The chemical problem at this site on ribonuclease P protein component 1, from Sulfolobaceae, was one of mixed character: an antibody Fv had to cover strands bearing exposed hydrophobic side chains while also accommodating the charged residues around them. All structures and binding effects described here were predicted by computation, and none was measured in the laboratory.

Target sequence: MIDLIGSKIKVLGHSDPSLIGREGIILFETKKTFLIQTQNKIIRVLKSNGIFEIYSENRKVILPGSKLVGRIEKRWL

Starting Fv: VH: QVQLVQSGAEVKKPGASVKVSCKASGYTSTAYLINWVRQAPGQGLEWMGWISPIIGYTNYAQKVQGRVTMTADTSTSTAYMDLRSLRSDDTAVYYCARIEFSEKDDHLEITQVWGQGTTVTVSS VL: DIVMTQTPLSLSVTPGQPASISCKSSQSLQDHIGYNALYWYLQKPGQPPQLLIYENKHRASGVPDRFSGSGSGTDFTLKISRVEAEDVGIYYCMQNEEMPYTFGQGTKVEIK

Predicted starting complex, target first:
């Protein structure tokens, strides 16, 4: 079970171009969004509209955000 | 319900340090931050920083950067704020606040609980 | 730093009457999704602050529906539709769009 809270994340692509290249630490996630602490702000980023690089458990995974939309509880069982 | 109990009042001299504790009791989640906010006598509120105890990540207000350290002991559910090189203008009530993130009906929900406050008096 | 400016700094209200408090920020608090990083707190006499409204529009758990937030961007308003004796205290707006998080100077609300 991968717990994404505390994982490092980078926005590799997004429909909002102002988000591309943003990186930080996942503080929380909802079904549709990541809550990310960047250098000096917390930003809320839509999952479905992006491609993300995530470091979890010493591994780098590149996923479209559509694969990350869903029930958080399934990751914690 | 989560409750936060802070350590007792402190009287310090300029140049000393103070360490305020903030202990949580009751049910706790893992998706939370501990904010530290102070209030000088008769004045408004001033944010000092926050810690994510589970992640170990901290952010400090620039005004206190270099003089403050925020730590947490998750095994005792206690957060700490250590302020060094005290000045008379550090005299204040120091509050901890627990900010929890959750999701209700696909929306981000924020709940907060505040400690009772710790009076720190710095006098020469 | 983002400066938060509240008006009025003090107001005296007859019980049952409405009250409004304005908060203006020196920069937009609206994020790219449309949420505003604007919070309202009440500090009752002798108590720590308590959260009333988060992200401008959402009442915290247990907060009566006579409290509401409105506005966006740089201009925000807290409204109390019918002030009660328990609403006495100092109201603060706060932003967490950018660090350091900053508060308005406070609005003292009293009952006539």
């Amino acid at each position: 079970m991968i717990d994404l809270i505390g994982s490092k994340i980078k926005v590799l692509g997004h429909s909002d171009p102002s988000l591309i290249g943003r990186e930080g630490i996942i503080l929380f996630e909802t079904k549709k969004t990541f809550l990310i602490q960047t250098q000096n702000k917390i930003i809320r980023v839509l999952k479905s509209n992006g491609i993300f690089e995530i470091y979890s458990e010493n591994r780098k995974v590149i996923l479209p955000g559509s694969k990350l939309v869903g029930r958080i509880e399934k990751r914690w069982l | 319900q989560v409750q936060l109990v802070q350590s007792g009042a402190e009287v310090k001299k300029p140049g000393a340090s103070v360490k305020v504790s903030c202990k949580a009791s009751g049910y706790t989640s893992t998706a939370y931050l501990i904010n530290w906010v102070r209030q000088a006598p008769g004045q408004g509120l001033e944010w000092m920083g926050w810690i994510s105890p589970i992640i170990g990540y901290t952010n400090y207000a620039q005004k206190v950067q270099g003089r403050v350290t925020m730590t947490a002991d998750t095994s005792t559910s206690t957060a700490y704020m250590d302020l060094r090189s005290l000045r008379s203008d550090d005299t204040a009530v120091y509050y901890c606040a627990r900010i929890e993130f959750s999701e209700k009906d696909d929306h981000l929900e924020i709940t907060q609980v505040w400690g009772q406050g710790t009076t720190v008096t710095v006098s020469s | 730093d983002i400066v938060m400016t509240q008006t009025p700094l003090s107001l005296s209200v007859t019980p049952g009457q409405p009250a409004s408090i304005s908060c203006k920020s020196s920069q937009s608090l609206q994020d790219h999704i449309g949420y505003n990083a604007l919070y309202w707190y009440l500090q009752k006499p002798g108590q720590p602050p308590q959260l009333l409204i988060y992200e401008n529009k959402h009442r915290a758990s247990g907060v009566p529906d006579r409290f509401s937030g409105s506005g966006s961007g740089t201009d925000f308003t807290l409204k109390i539709s019918r002030v009660e004796a328990e609403d006495v205290g100092i109201y603060y707006c706060m932003q967490n769009e950018e660090m350091p998080y900053t508060f308005g100077q406070g609005t003292k609300v009293e009952i006539k």

Numbering runs sequentially along each chain rather than following an antibody scheme. The starting design, the first lead, placed VH against target I25, F28 and L35, and VL against target N40, K41 and R44.

Trial 1 combined VL I33F, E55H and E97Q. I33 had packed against target R44, while E55 and E97 had formed salt bridges with target R44 and K41, respectively. The set was predicted to weaken binding greatly and was dropped. No reliable pose emerged. Removing both acids from a basic patch was a plausible cause, though the larger ring at 33 could have contributed.

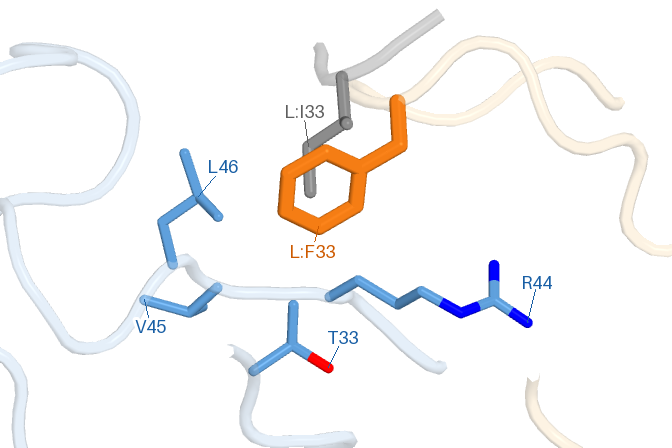
VL I33F beside target T33, R44 and L46, with the old side chain gray, the new one orange and target residues blue. These views use one predicted model apiece and draw its polar contacts as dashes; some don't hold up in repeat predictions, and the text doesn't count them.

Trial 2 made VH I54K, F101Y and E103D. I54, in CDR-H2, had lacked a steady contact. In CDR-H3, F101 had rested on target F28 and L35, and E103 had touched target T30 and hydrogen-bonded to the K31 backbone. The calculation favored this combination, which became the current lead. Y101 and D103 kept their predecessors' contacts, while K54 gained a salt bridge with target D3 and packed on I5. VH W50 also reached target L27. The new charge pair was the likeliest benefit, but it was not tested alone.

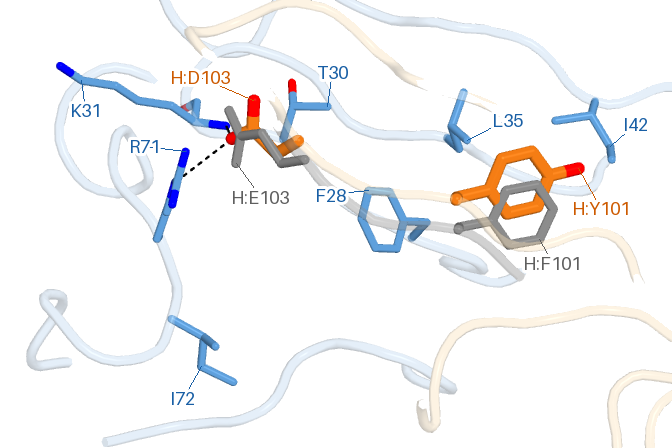
VH E103D and F101Y with target F28, T30, K31 and L35.

Trial 3 introduced VH D106T, VH L108Y and VL Y35D. D106 had lain against target K31 and K32, L108 against target F28, T30, L35 and R44, and Y35 against target R44. Predicted binding weakened sharply, so the current lead stood. The variant had no dependable pose, and losing an acid beside two lysines could not be separated from the other changes.

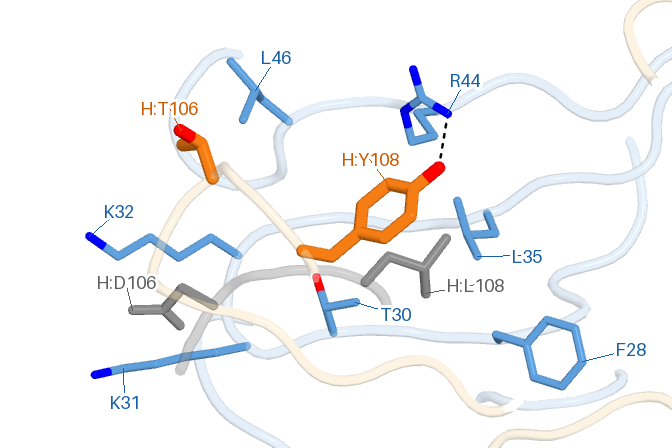
VH L108Y and D106T near target F28, T30, K31, K32, L35 and R44.

Trial 4 tested VH D103Y, VH D106M and VL Y101T. Both aspartates had contacted the target's T30–K32 loop, whereas VL Y101 had only grazed target I42. The calculation strongly disfavored the set, and it was discarded. The pose was uncertain, but stripping two negative charges from beside a lysine-rich loop may have been costly.

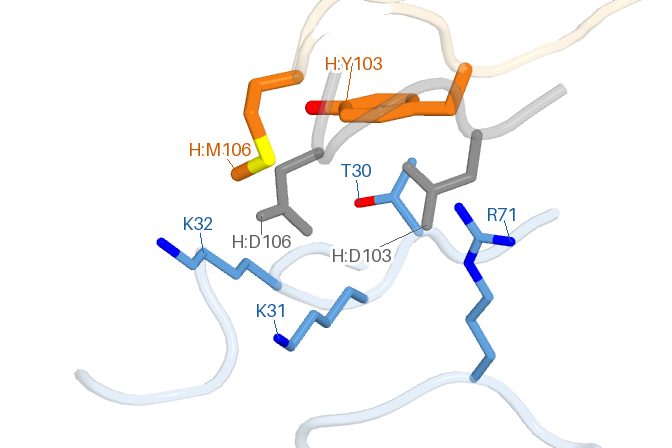
VH D103Y and D106M, overlaid on the lead's pose, with target T30, K31 and K32.

Trial 5 changed only VH L108N, replacing the leucine that spanned target F28, T30, L35 and R44. A large predicted loss of binding ruled it out. No credible complex was obtained. Asparagine is close to leucine in size, so its polarity probably suited this partly hydrophobic surface poorly.

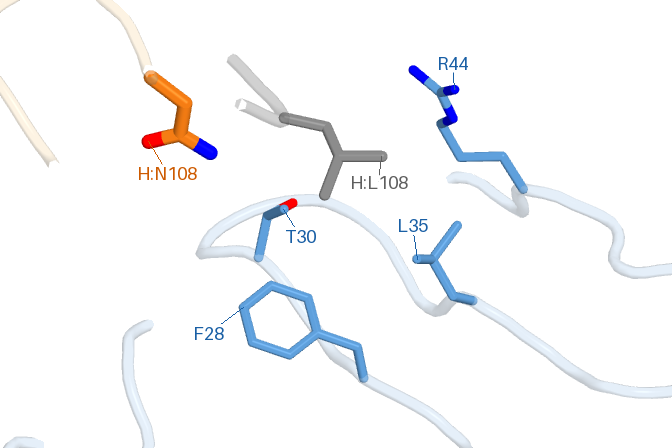
VH L108N, overlaid on the lead's pose, with target F28, T30, L35 and R44.

Trial 6 tried VH L108Y alone, at the same contact with target F28, T30, L35 and R44. It too was heavily disfavored by the calculation and set aside. With no trustworthy pose, a poor fit of the rigid ring in this lead remained an inference. The edit could by itself have accounted for trial 3.

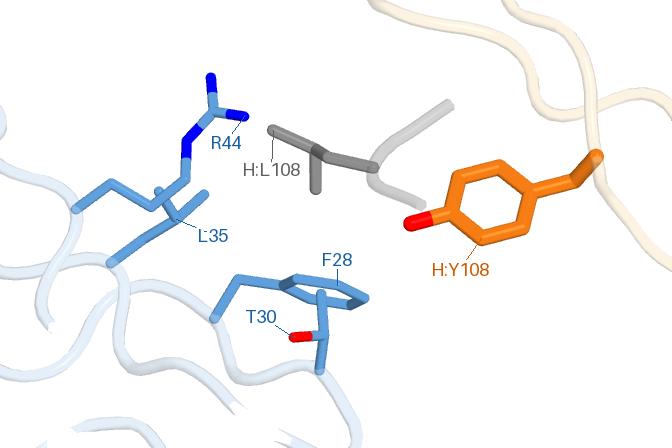
VH L108Y, overlaid on the lead's pose, with target F28, T30, L35 and R44.

Trial 7 made VH I55E in CDR-H2, where isoleucine had covered target I5, G6, I25 and L27. The edit was predicted to weaken binding severely and was not kept. The model found no convincing pose, plausibly because a carboxylate would shed water against this nonpolar patch without gaining a partner.

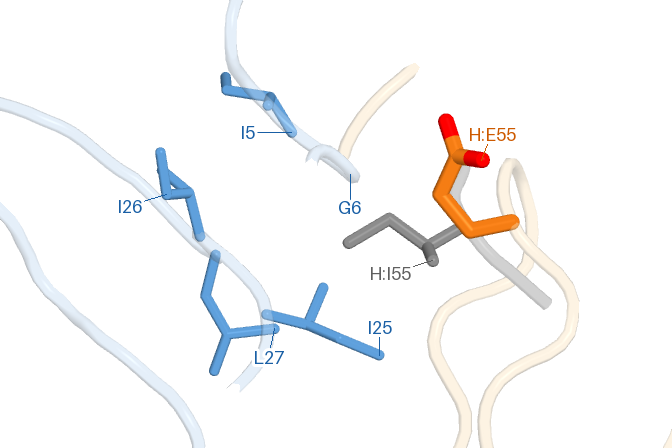
VH I55E, overlaid on the lead's pose, with target I5, G6, I25 and L27.

Trial 8 made VH S52H at a CDR-H2 serine with no consistent target contact. This was predicted to strengthen binding and joined the current lead. H52 packed on target L27 and hydrogen-bonded to its backbone, suggesting that the ring both filled a gap and satisfied an exposed strand edge. Elsewhere, VH L33 gained target F28, VH W50 gained target I42, and VH D103 formed a hydrogen bond to target T30. VH I55 lost target I25 and L27, and VH L108 lost target F28.

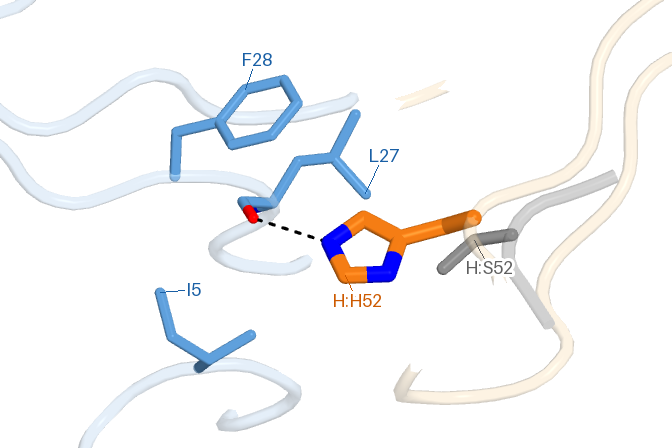
VH S52H with target I5, L27 and F28.

Trial 9 tested VL M99R in CDR-L3. The methionine had packed on target I42 and shared a backbone hydrogen bond with target N40. The calculation disfavored arginine, leaving the current lead in place. The backbone bond survived, but the I42 contact did not. Added positive charge near target K41 may also have mattered.

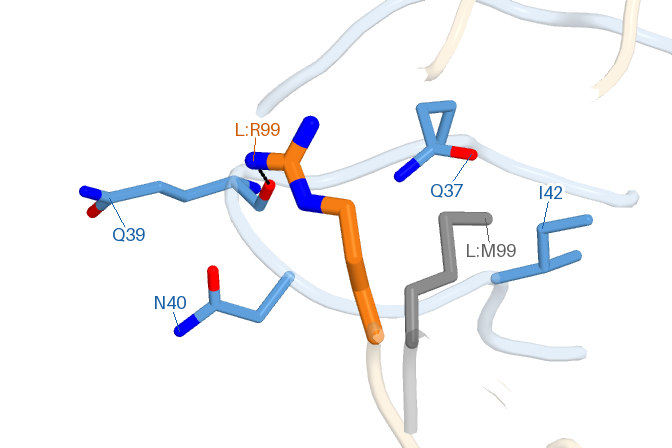
VL M99R with target Q37, N40 and I42.

Trial 10 combined VH A31R, D103F and L108F. A31, in CDR-H1, had touched target F28, D103 had hydrogen-bonded along target T30–K32, and L108 had packed on target T30, L35 and R44. Binding was predicted to weaken, and none of the edits was retained. R31 only brushed F28, and F108 lost T30. F103 packed on F28 and T30 and made a backbone hydrogen bond to target R71, while VH K104 and D105 took over bonding to the loop. VH Y101 lost target L35. The rearranged CDR-H3 apparently fitted less well, though no single edit could be blamed.

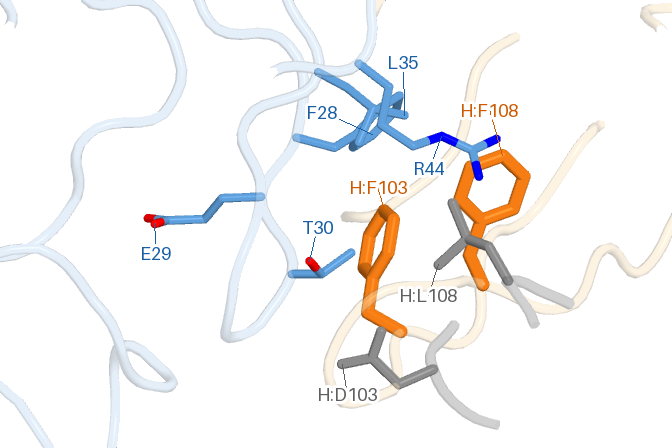
VH D103F and L108F with target F28, T30, L35 and R44, the earlier binder overlaid on the new pose.

Trial 11 made VH A31G, removing the methyl group that touched target F28. Predicted binding was essentially unchanged, and the current lead kept alanine. Glycine scarcely reached F28, so that small contact seemed dispensable.

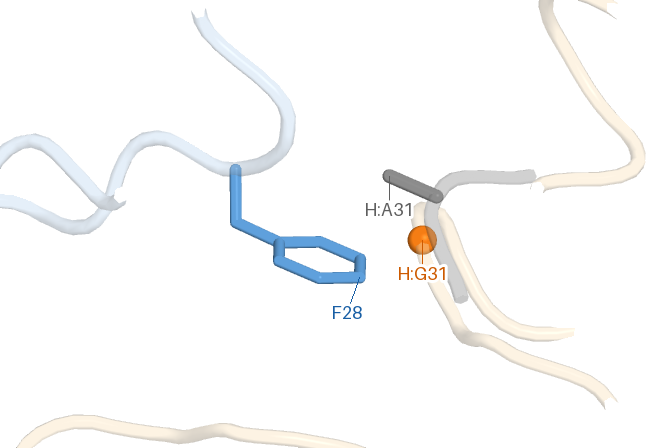
VH A31G beside target F28.

Trial 12 placed VH L108R where leucine had met target T30, L35 and R44. Arginine was disfavored by the calculation and not adopted. The packing disappeared and the new positive charge sat close to R44, making repulsion and lost hydrophobic contact likely causes.

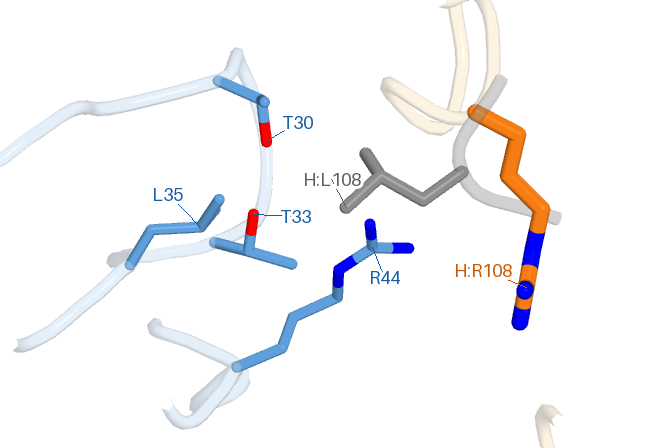
VH L108R with target T30, L35 and R44.

Trial 13 tested VH I55H at the isoleucine that now contacted target I5 and G6. The calculation predicted much weaker binding, and the current lead was retained. No firm pose resulted. Together with I55E, this suggested that the patch tolerated polar groups poorly, even without a full charge.

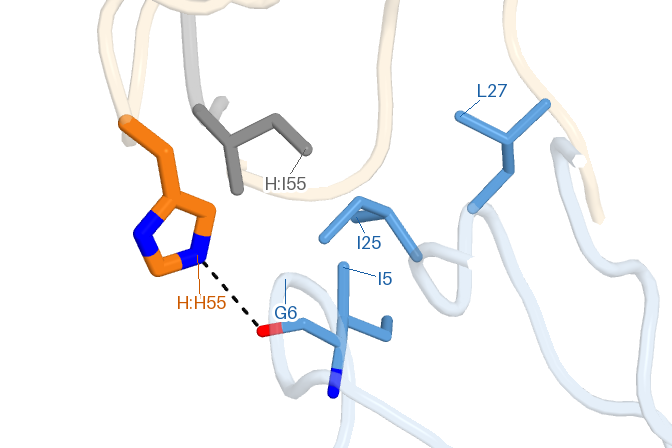
VH I55H with target I5, G6, I25 and L27.

Trial 14 restored the original glutamate through VH D103E. The aspartate had hydrogen-bonded to target T30 and the backbone of K31 and K32. The edit was neutral in the calculation, so aspartate stayed. Glutamate lost the T30 bond but kept the backbone bonds and packing. Either acid evidently served, hinting that E103D had contributed little in trial 2.

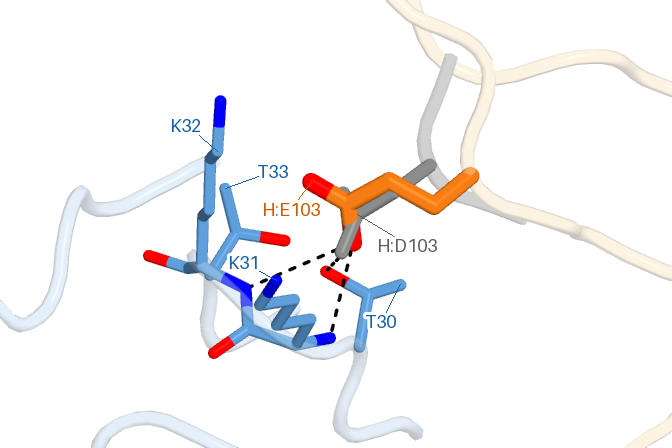
VH D103E with target T30, K31 and K32.

Trial 15 combined VH N59D, Y101N and D103N. N59 had lightly touched target Q37, Y101 had covered target F28 and L35, and D103 had engaged target T30–K32. Predicted binding fell steeply, and the set was abandoned. No pose could be trusted. Losing aromatic packing or the loop's acidic partner could each have been responsible, as could the new charge at 59.

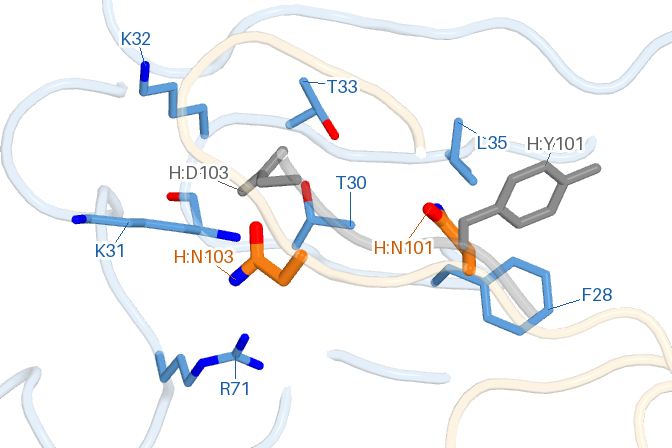
VH D103N and Y101N, overlaid on the lead's pose, with target F28, T30, K31, K32 and L35.

Trial 16 made VH Y57L in CDR-H2, where tyrosine had packed against target I25 and Q37. The calculation favored leucine, and this variant became the current lead. L57 kept only Q37, and VL M99 lost target I42, so the contacts did not explain the gain. That lost I42 contact also made it a doubtful explanation for trial 9.

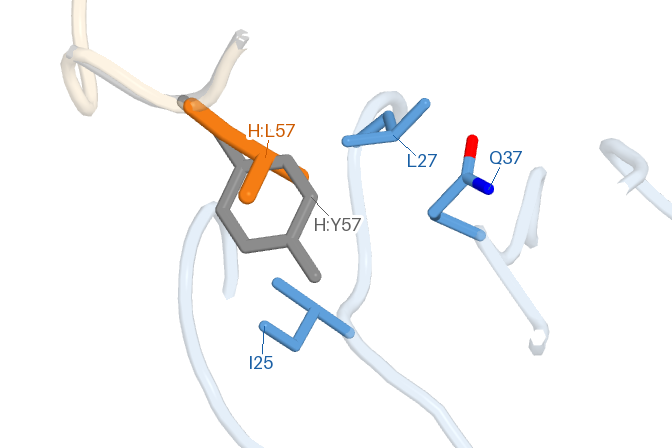
VH Y57L with target I25, L27 and Q37.

Trial 17 combined VH L33F, VH L108Y and VL Y35A. L33 had packed on target F28, L108 on target T30, L35 and R44, and Y35 had just reached target R44. The combination was predicted to weaken binding and was not carried forward. F33 shifted to target L27 and I42, and VH H52 also lost F28. Y108 found room here and hydrogen-bonded to R44, but left L35. Poorer coverage of F28 and L35 may have outweighed the new contacts.

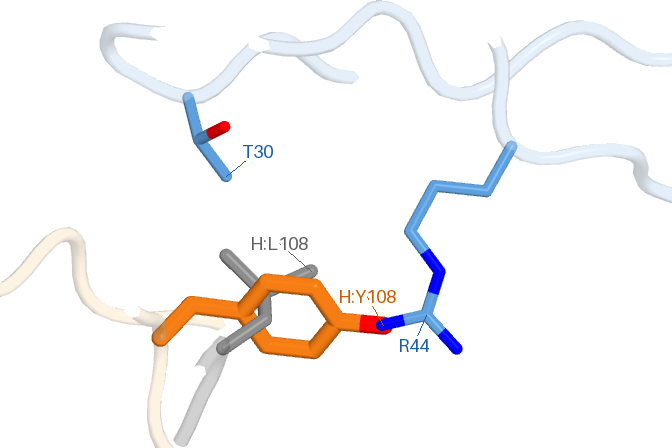
VH L108Y with target T30 and R44, the earlier binder overlaid on the new pose.

The best design overall was that of trial 16, carrying VH S52H, I54K, Y57L, F101Y and E103D with VL unchanged. Its predicted binding was far stronger than the starting design's, and its modelled interface was moderately confident.

Final Fv: VH: QVQLVQSGAEVKKPGASVKVSCKASGYTSTAYLINWVRQAPGQGLEWMGWIHPKIGLTNYAQKVQGRVTMTADTSTSTAYMDLRSLRSDDTAVYYCARIEYSDKDDHLEITQVWGQGTTVTVSS VL: DIVMTQTPLSLSVTPGQPASISCKSSQSLQDHIGYNALYWYLQKPGQPPQLLIYENKHRASGVPDRFSGSGSGTDFTLKISRVEAEDVGIYYCMQNEEMPYTFGQGTKVEIK

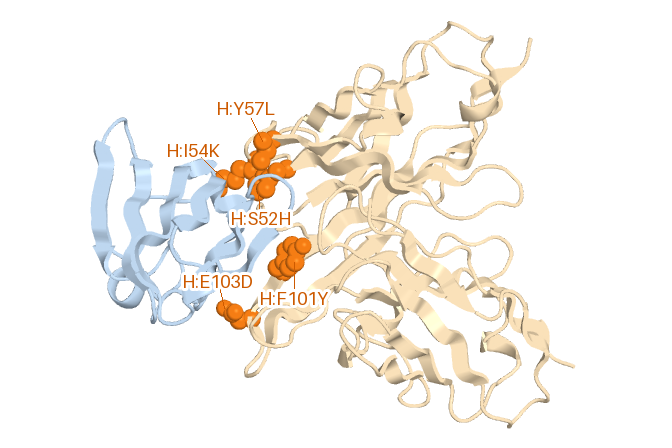
The final complex, with the target pale blue, the binder pale orange and side chains changed from the start shown as orange spheres.

For this target, the predictions favored aliphatic side chains at VH 55, over target I5 and G6, and at VH 108, over target T30, L35 and R44. They favored histidine at VH 52 against the target L27 backbone, and leucine over tyrosine at VH 57. Either acid suited VH 103 beside target T30–K32. Favored designs also had an aromatic ring at VH 101 on target F28 and L35, and salt bridges from VH K54, VL E55 and VL E97 to target D3, R44 and K41, respectively, although these were examined only in combined edits. The calculations argued against polar replacements at VH 55, polar, charged or aromatic replacements at VH 108, arginine at VL 99, and combinations that removed acids facing the target's basic residues.